# Side-chain changes in a nanobody directed at an XRE family regulator

A tyrosine on one strand of the target marks the site examined here. Loop backbone and aliphatic side chains lie nearby, along with a helix carrying an arginine between two aspartates. The target is an XRE family transcriptional regulator from Chloroflexota, possibly a single domain of it, and the binder is a nanobody. All structures and outcomes are computational predictions, untested by experiment.

Target sequence: MKITAYVSGALTGGDEIELLKHFYERIAETCKSAGIDAYVPHLVSDPIGNPNMTPEEVYDLDRRQVLDSNLLVAYVGYPSLGVGQEIEIARENNIPVVMLMENDRRISRMARGNPAVVAEIHFTDQDDALHQLSHWLKEWKA

Starting nanobody: QVQLVESGGGLVQVGGSLRLSCVVSGSDFSISMIGWYRQAPGKRREMVADITNRGSIKYAGSVKGRFTISRDNAKKTSYLQMNNVKPEDTGVYYCRLVFNDQYWGQGTQVTVSS

Backbone model:
């Protein structure tokens, strides 16, 4: 049986979003190295890369991709309404969530307390995040 | 070198039926969403139907009840069964394969005549 993940992270905001998009792609590569194919929403639904998609189409696609996944990998260090919605969709559908956040970053207790959250990875930088994620994925999959 | 090849298009009378096929090669078909879109002259390409890897299906309101999408993961093929066709169903029908990359077929023409 193929195991898939959904990479959840902020896609709107200031200039740092482009750096974060690269981080999401690296998260997907880390999942792939652990034998898990990971969906990365901005590669498909980004308004710049797919300007003809309506908000309704984006919502439907992303929700259905979360529902099709076995794991939500959520970067929560940058606030996002979309990430919050995706975590709750995962909870309603018994999909586990692993959260990634920088050390000492204040993150909404509403998100962290969501019962779907099975792990939190607190990292110093992106390389540290991916190293910890790689280790966690191998244990989670076994 | 993902390739999507549509077939089955052609001329069909109003109220008739037509079955379109999309054969996919070179991809992870089994984890991907596959869908059918159509474009009439002078109009935007619009979604007709799609189906996820786990079988969740969505139809455009204009075709619901008349069209049926299906997939055969072993054959890496999606089908669009078009029943009770109407003149407004005329257009070029494209299949689309999506996971992280998206790929489009070349399209197959469907023409509904009275």
């Amino acid at each position: 049986m193929k195991i898939t993940a959904y990479v959840s992270g902020a896609l709107t905001g200031g200039d740092e979003i482009e750096l974060l998009k690269h981080f999401y792609e690296r998260i997907a590569e880390t999942c792939k190295s652990a034998g898990i194919d990971a969906y990365v929403p901005h590669l498909v639904s980004d308004p710049i890369g797919n300007p003809n998609m309506t908000p309704e189409e984006v919502y439907d696609l992303d929700r259905r991709q979360v529902l099709d996944s076995n794991l939500l990998v959520a970067y929560v260090g940058y606030p996002s309404l979309g990430v919050g919605q995706e975590i709750e969709i995962a909870r309603e559908n018994n999909i586990p969530v692993v959260m990634l956040m920088e050390n000492d970053r204040r993150i909404s207790r509403m998100a962290r307390g969501n019962p779907a959250v099975v792990a939190e990875i607190h990292f110093t930088d992106q390389d540290d995040a991916l190293h910890q994620l790689s280790h966690w994925l191998k244990e989670w999959k076994a | 070198q993902v390739q999507l090849v549509e077939s089955g298009g052609g001329l069909v009378q109003v109220g008739g039926s037509l079955r379109l096929s999309c054969v996919v090669s070179g991809s992870d078909f089994s984890i991907s969403m596959i869908g059918w879109y159509r474009q009439a002259p002078g109009k935007r390409r619009e979604m007709v139907a799609d189906i996820t890897n786990r079988g969740s299906i969505k139809y455009a309101g204009s075709v619901k009840g008349r069209f049926t999408i299906s997939r055969d993961n072993a054959k890496k093929t999606s089908y669009l069964q078009m029943n009770n066709v109407k003149p407004e169903d005329t257009g070029v029908y494209y299949c689309r394969l999506v996971f992280n990359d998206q790929y489009w077929g070349q399209g197959t023409q469907v023409t509904v005549s009275s």

Residues are numbered sequentially along each chain, not by an antibody scheme. Each round makes one change to the parent, meaning the best design so far, and is judged against it.

## 1. N100→D

In CDR3, binder N100 hydrogen-bonds to the backbone of target A38 and V40 and rests against Y39, V40 and L43. It becomes aspartate, and the resulting nanobody is predicted to bind far more loosely than the parent. No reliable binding arrangement emerges. Aspartate keeps the shape but cannot donate a hydrogen bond, so the amide is probably what suits this backbone.

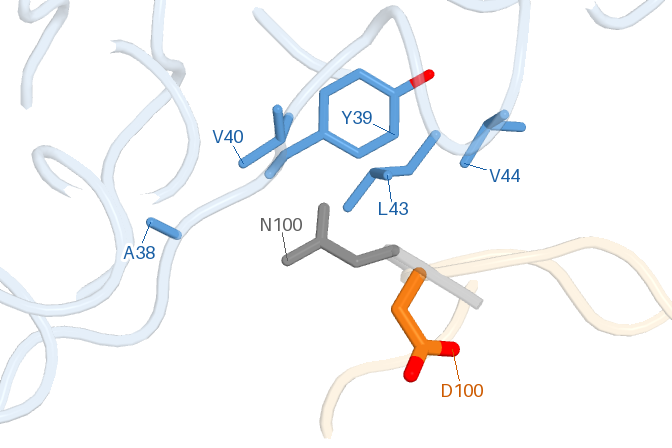
N100→D beside target A38, Y39, V40 and L43, with the old side chain gray, the new one orange and target residues blue. Throughout, dashed lines are the polar contacts of just the one model drawn; the text goes by what most predictions agree on, which may be fewer bonds.

## 2. N100→V

The same binder asparagine, with its bonds to the target's A38 and V40 backbone, now becomes valine. The variant's predicted affinity sinks far below the parent's, and its placement is uncertain. Valine might suit the nonpolar neighbors, but apparently that cannot replace the hydrogen bonds. N100 stays.

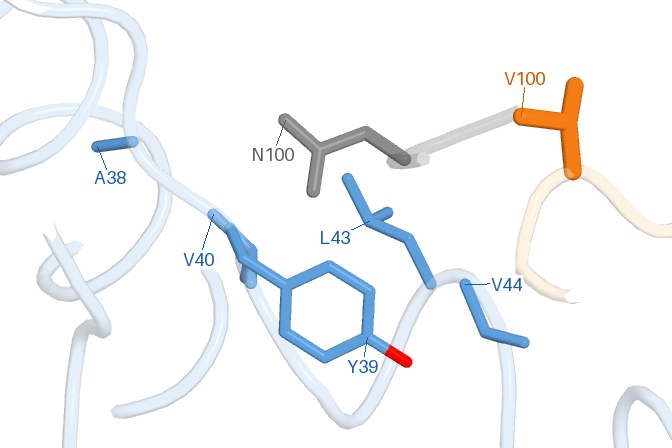
N100→V laid onto the parent's pose, near target A38, Y39, V40 and L43.

## 3. N53→Q

Binder N53, in CDR2, only grazes target D68. Owing to its replacement by glutamine, the modelled complex strengthens. The backbone of Q53 hydrogen-bonds to D68, and binder R54 gains contact with target M1. Because the bond comes from the main chain, the benefit may reflect a better-seated loop more than the longer side chain's reach. Q53 is carried forward.

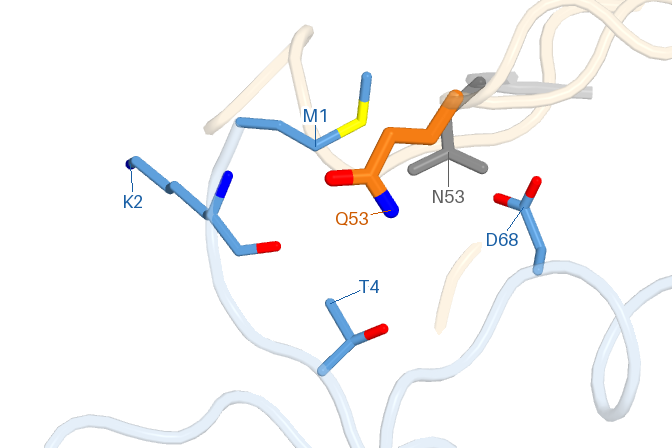
N53→Q with target M1, K2, T4 and D68.

## 4. T52→Y

Binder T52, also in CDR2, sits against target D68 and hydrogen-bonds to it. With tyrosine here, predicted binding is far looser than the parent's. The variant finds no dependable position on the target. Tyrosine also has a hydroxyl, but holds it beyond a ring that probably cannot fit where threonine does.

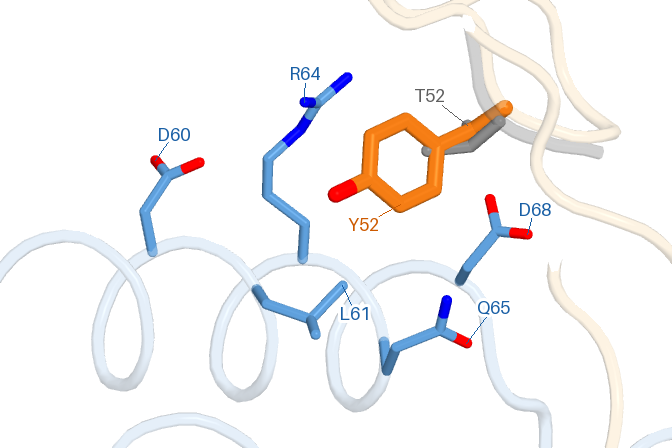
T52→Y laid onto the parent's pose, near target R64, Q65 and D68.

## 5. Q102→Y

Binder Q102, in CDR3, hydrogen-bonds to target N50. The tyrosine variant is expected to bind about as well as the parent. Y102 bonds to the same residue, while binder M33 gains contact with target R64 and binder D50 approaches the like-charged target D60. Trading one hydrogen-bonding group for another seems to add little, and the change is not kept.

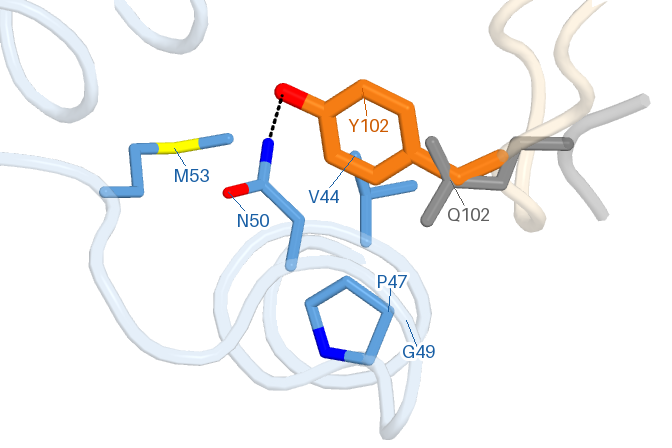
Q102→Y with target V44, N50 and M53.

## 6. F99→V

The ring of binder F99, in CDR3, lies against target D37, A38 and Y39. Following its replacement by valine, the target is predicted to be bound far less well than by the parent. No trustworthy arrangement is found. A short, branched side chain probably cannot cover this stretch of strand as a flat ring does.

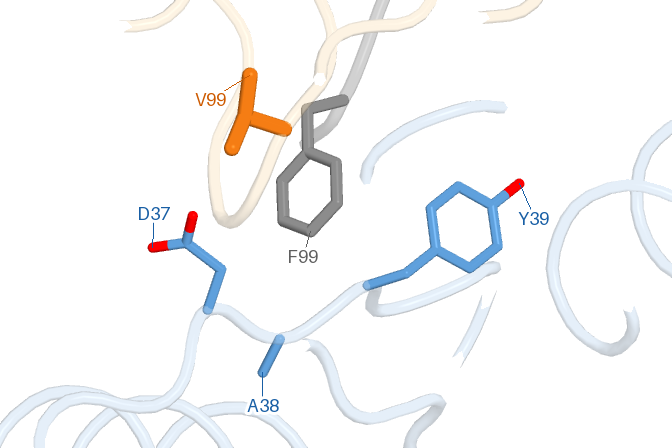
F99→V beside target D37, A38 and Y39.

## 7. D50→W

Binder D50, in CDR2, forms a salt bridge with target R64. Tryptophan is evaluated in its place, and the result is a far looser binder than the parent in the prediction. Its position on the target is unresolved. The change removes the arginine's charge partner and adds considerable bulk, and either could be responsible.

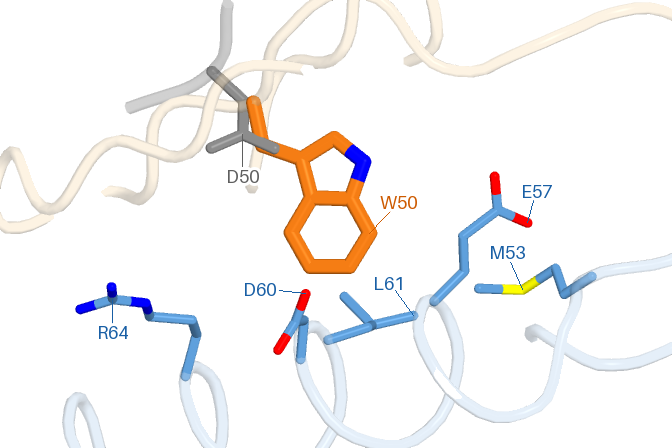
D50→W with target D60, L61 and R64.

## 8. Q102→M

Binder Q102, the hydrogen-bond partner of target N50, now becomes methionine. The variant's computed affinity rises above the parent's. M102 gives up that bond and settles against target V44 and M53, while binder V98 gains contact with target L61. The shifts at binder M33 and D50 seen with tyrosine recur, so they are unlikely to explain the gain. More plausibly, a flexible nonpolar chain fits a hydrophobic patch that neither glutamine nor tyrosine engages closely. M102 joins Q53 in the parent.

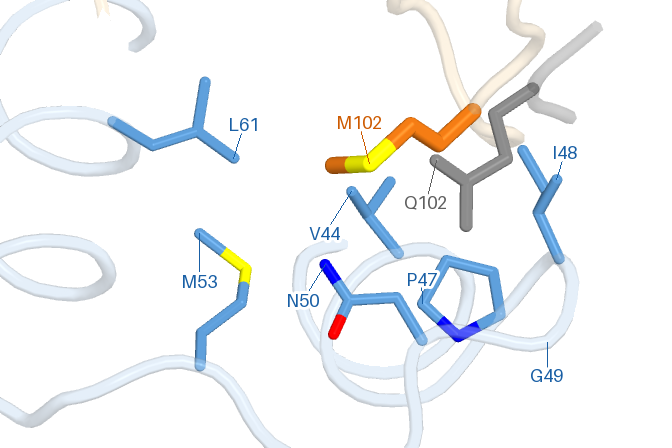
Q102→M with target V44, N50, M53 and L61.

## 9. M33→I

Binder M33, in CDR1, touches target L61 and R64. With isoleucine in its place, the modelled complex holds about as well as before. I33 meets target Q65 instead, and binder Q53 gains a hydrogen bond to the backbone of target K2. The gains and losses appear to balance, and the parent retains methionine.

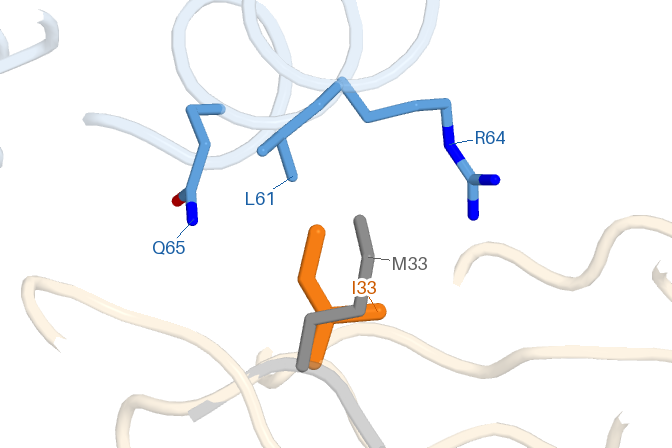
M33→I with target L61, R64 and Q65.

## 10. F99→M

Binder F99, which covers target D37, A38 and Y39, is changed to methionine. The prediction is for much looser binding than the parent's. M99 makes no lasting contact with the target. Methionine is longer than valine and also nonpolar, which suggests that this surface needs the breadth and rigidity of a ring.

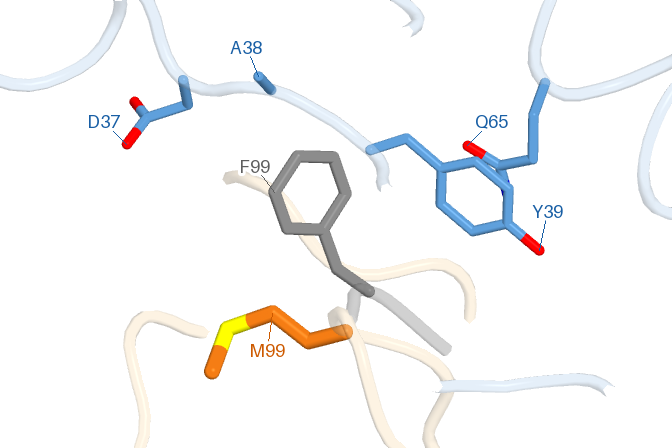
F99→M with target D37, A38, Y39 and Q65.

## 11. Y103→T

Binder Y103, at the end of CDR3, has no persistent contact with the target. Its threonine variant is expected to bind far less tightly than the parent. T103 likewise makes no lasting contact, so the interface does not explain the loss. The tyrosine may support the loop's conformation, but that is conjecture.

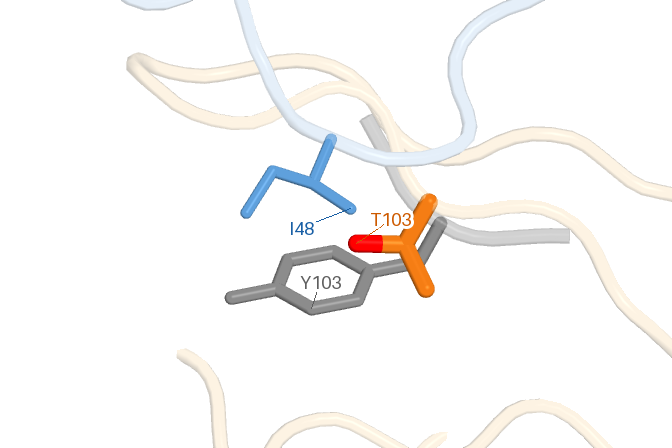
Y103→T near target I48.

## 12. V98→A

Binder V98, in CDR3, nestles against target V44 and L61. Following a change to alanine, the target is predicted to be held much more weakly than by the parent. A98 loses steady hold of both residues, although binder M102 gains contact with target N50. A lone methyl group probably leaves a gap between these hydrophobic side chains.

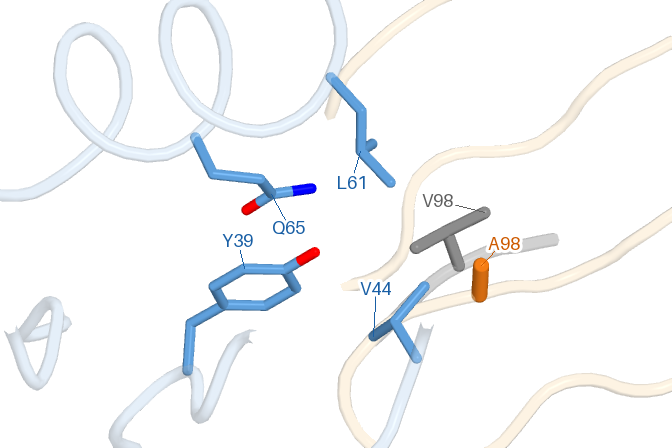
V98→A with target Y39, V44 and L61.

## 13. N100→D

Binder N100 still bonds to the backbone of target A38 and V40 and touches Y39, V40 and L43. Aspartate is evaluated again, now alongside Q53 and M102, and gives a far looser predicted binder than the parent. D100 merely brushes target L43 and V44, without the backbone bonds. As with both earlier changes here, the missing amide is the likely cause.

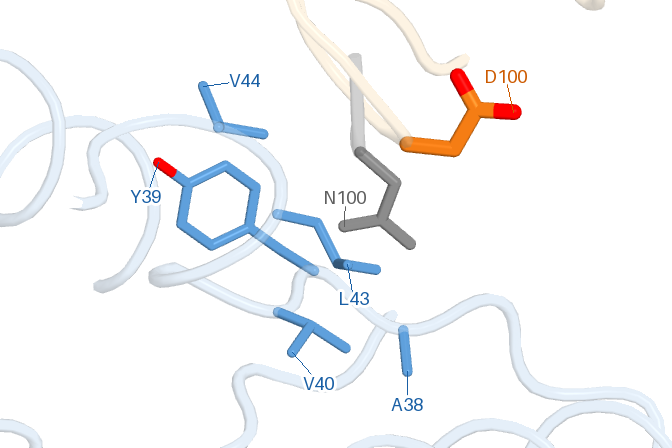
N100→D with target A38, V40, L43 and V44.

## 14. D50→F

Binder D50 pairs with target R64 but also lies near the like-charged target D60. It becomes phenylalanine, and the variant's predicted affinity falls far below the parent's. No convincing placement is obtained. Any relief from repulsion seems outweighed by the lost salt bridge or the added bulk, two effects that neither aromatic variant separates.

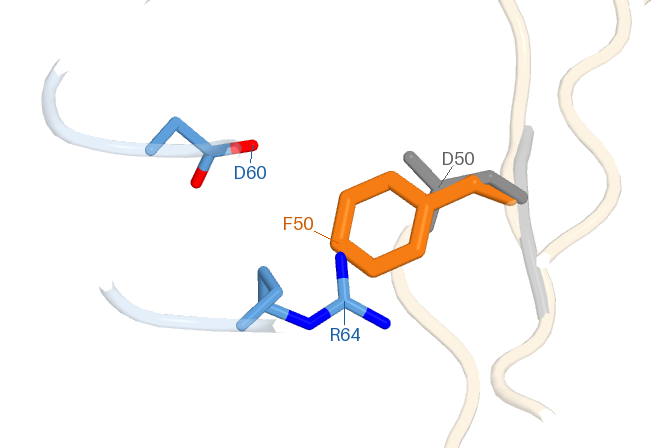
D50→F laid onto the parent's pose, near target D60 and R64.

## 15. F99→V

Binder F99, lying along target D37, A38 and Y39, is again changed to valine, now with M102 present. Owing to this change, the modelled complex weakens greatly. V99 has no stable contact. Binder N100 also loses target Y39, binder M33 loses target L61, and binder D28 moves away from the like-charged target D37. The ring may therefore help seat other binder residues as well.

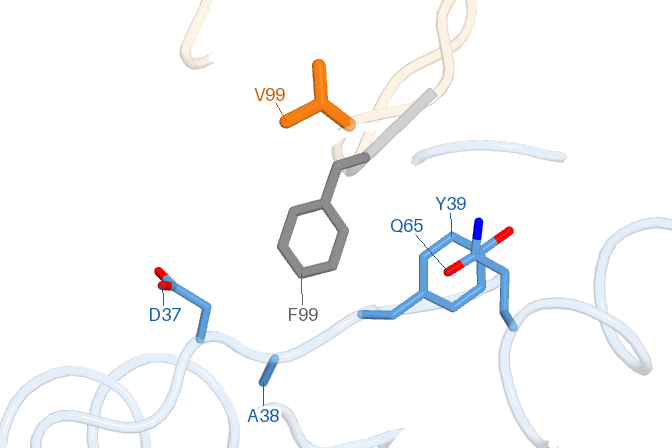
F99→V with target D37, A38, Y39 and Q65.

## 16. I57→L

Binder I57, in CDR2, only skims target R64. With leucine here, predicted binding is essentially indistinguishable from the parent's. L57 touches the arginine just as lightly, as seems reasonable for an exchange of isomers at the interface's edge. The change is not kept.

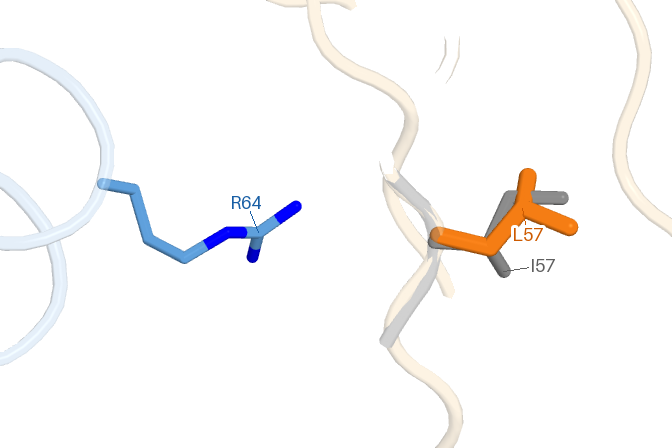
I57→L beside target R64.

## 17. F99→W

Binder F99, in contact with target D37, A38 and Y39, becomes tryptophan. This variant is expected to bind more tightly than the parent. W99 preserves those contacts and extends to target T4. Binder V98 gains contact with target Y39, while binder M33 loses target L61. The larger ring system plausibly covers more of the strand surface that valine and methionine fail to hold. W99 is kept.

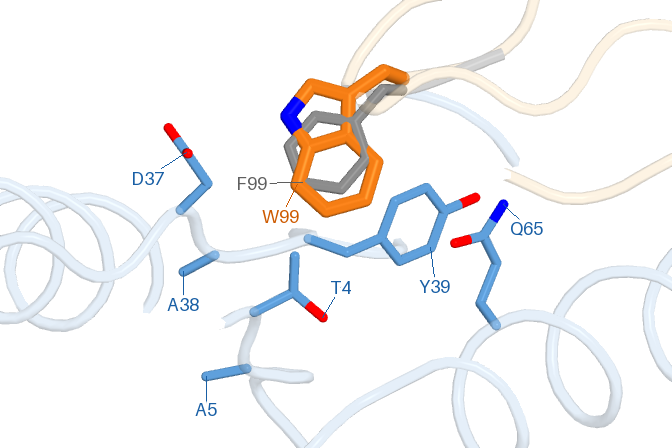
F99→W with target T4, D37, A38 and Y39.

## The resulting design

The best design combines N53→Q, Q102→M and F99→W. It is predicted to bind far better than the starting nanobody, and its interface is modelled with confidence.

Final nanobody: QVQLVESGGGLVQVGGSLRLSCVVSGSDFSISMIGWYRQAPGKRREMVADITQRGSIKYAGSVKGRFTISRDNAKKTSYLQMNNVKPEDTGVYYCRLVWNDMYWGQGTQVTVSS

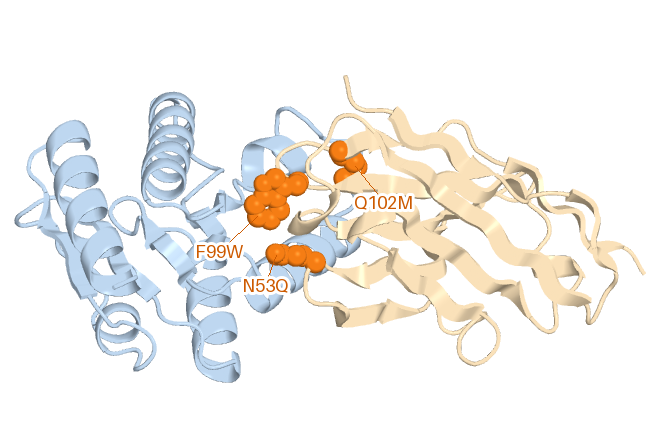
The whole final complex, with the target pale blue, the binder pale orange and side chains that differ from the start as orange spheres.

## What the target asks of a binder

The predictions favor a CDR3 that combines nonpolar packing with specific hydrogen bonds. Binder position 99 calls for a broad aromatic side chain over target T4, D37, A38 and Y39, with tryptophan ahead of phenylalanine. Position 100 favors asparagine, whose amide meets the backbone of target A38 and V40. Valine at 98 fills the space by target Y39, V44 and L61, and methionine at 102 reaches target V44 and M53.

In CDR2, the predictions favor compact polar residues facing the charged helix: binder D50 for target R64, and binder T52 for target D68. Glutamine is preferred to asparagine at 53. Binder K58 pairs with target D60, binder R54 bonds to target K2, D68 and N70, and in CDR1 binder D28 pairs with target K2, although no round tests these three binder residues. Positions 33 and 57 tolerate the conservative changes tried.

The changes to avoid, on these predictions, are removing the ring at binder position 99, replacing the amide at 100, shrinking V98, and placing large aromatic groups at 50 or 52. Binder Y103 is also best retained, even though it has no steady contact with the target.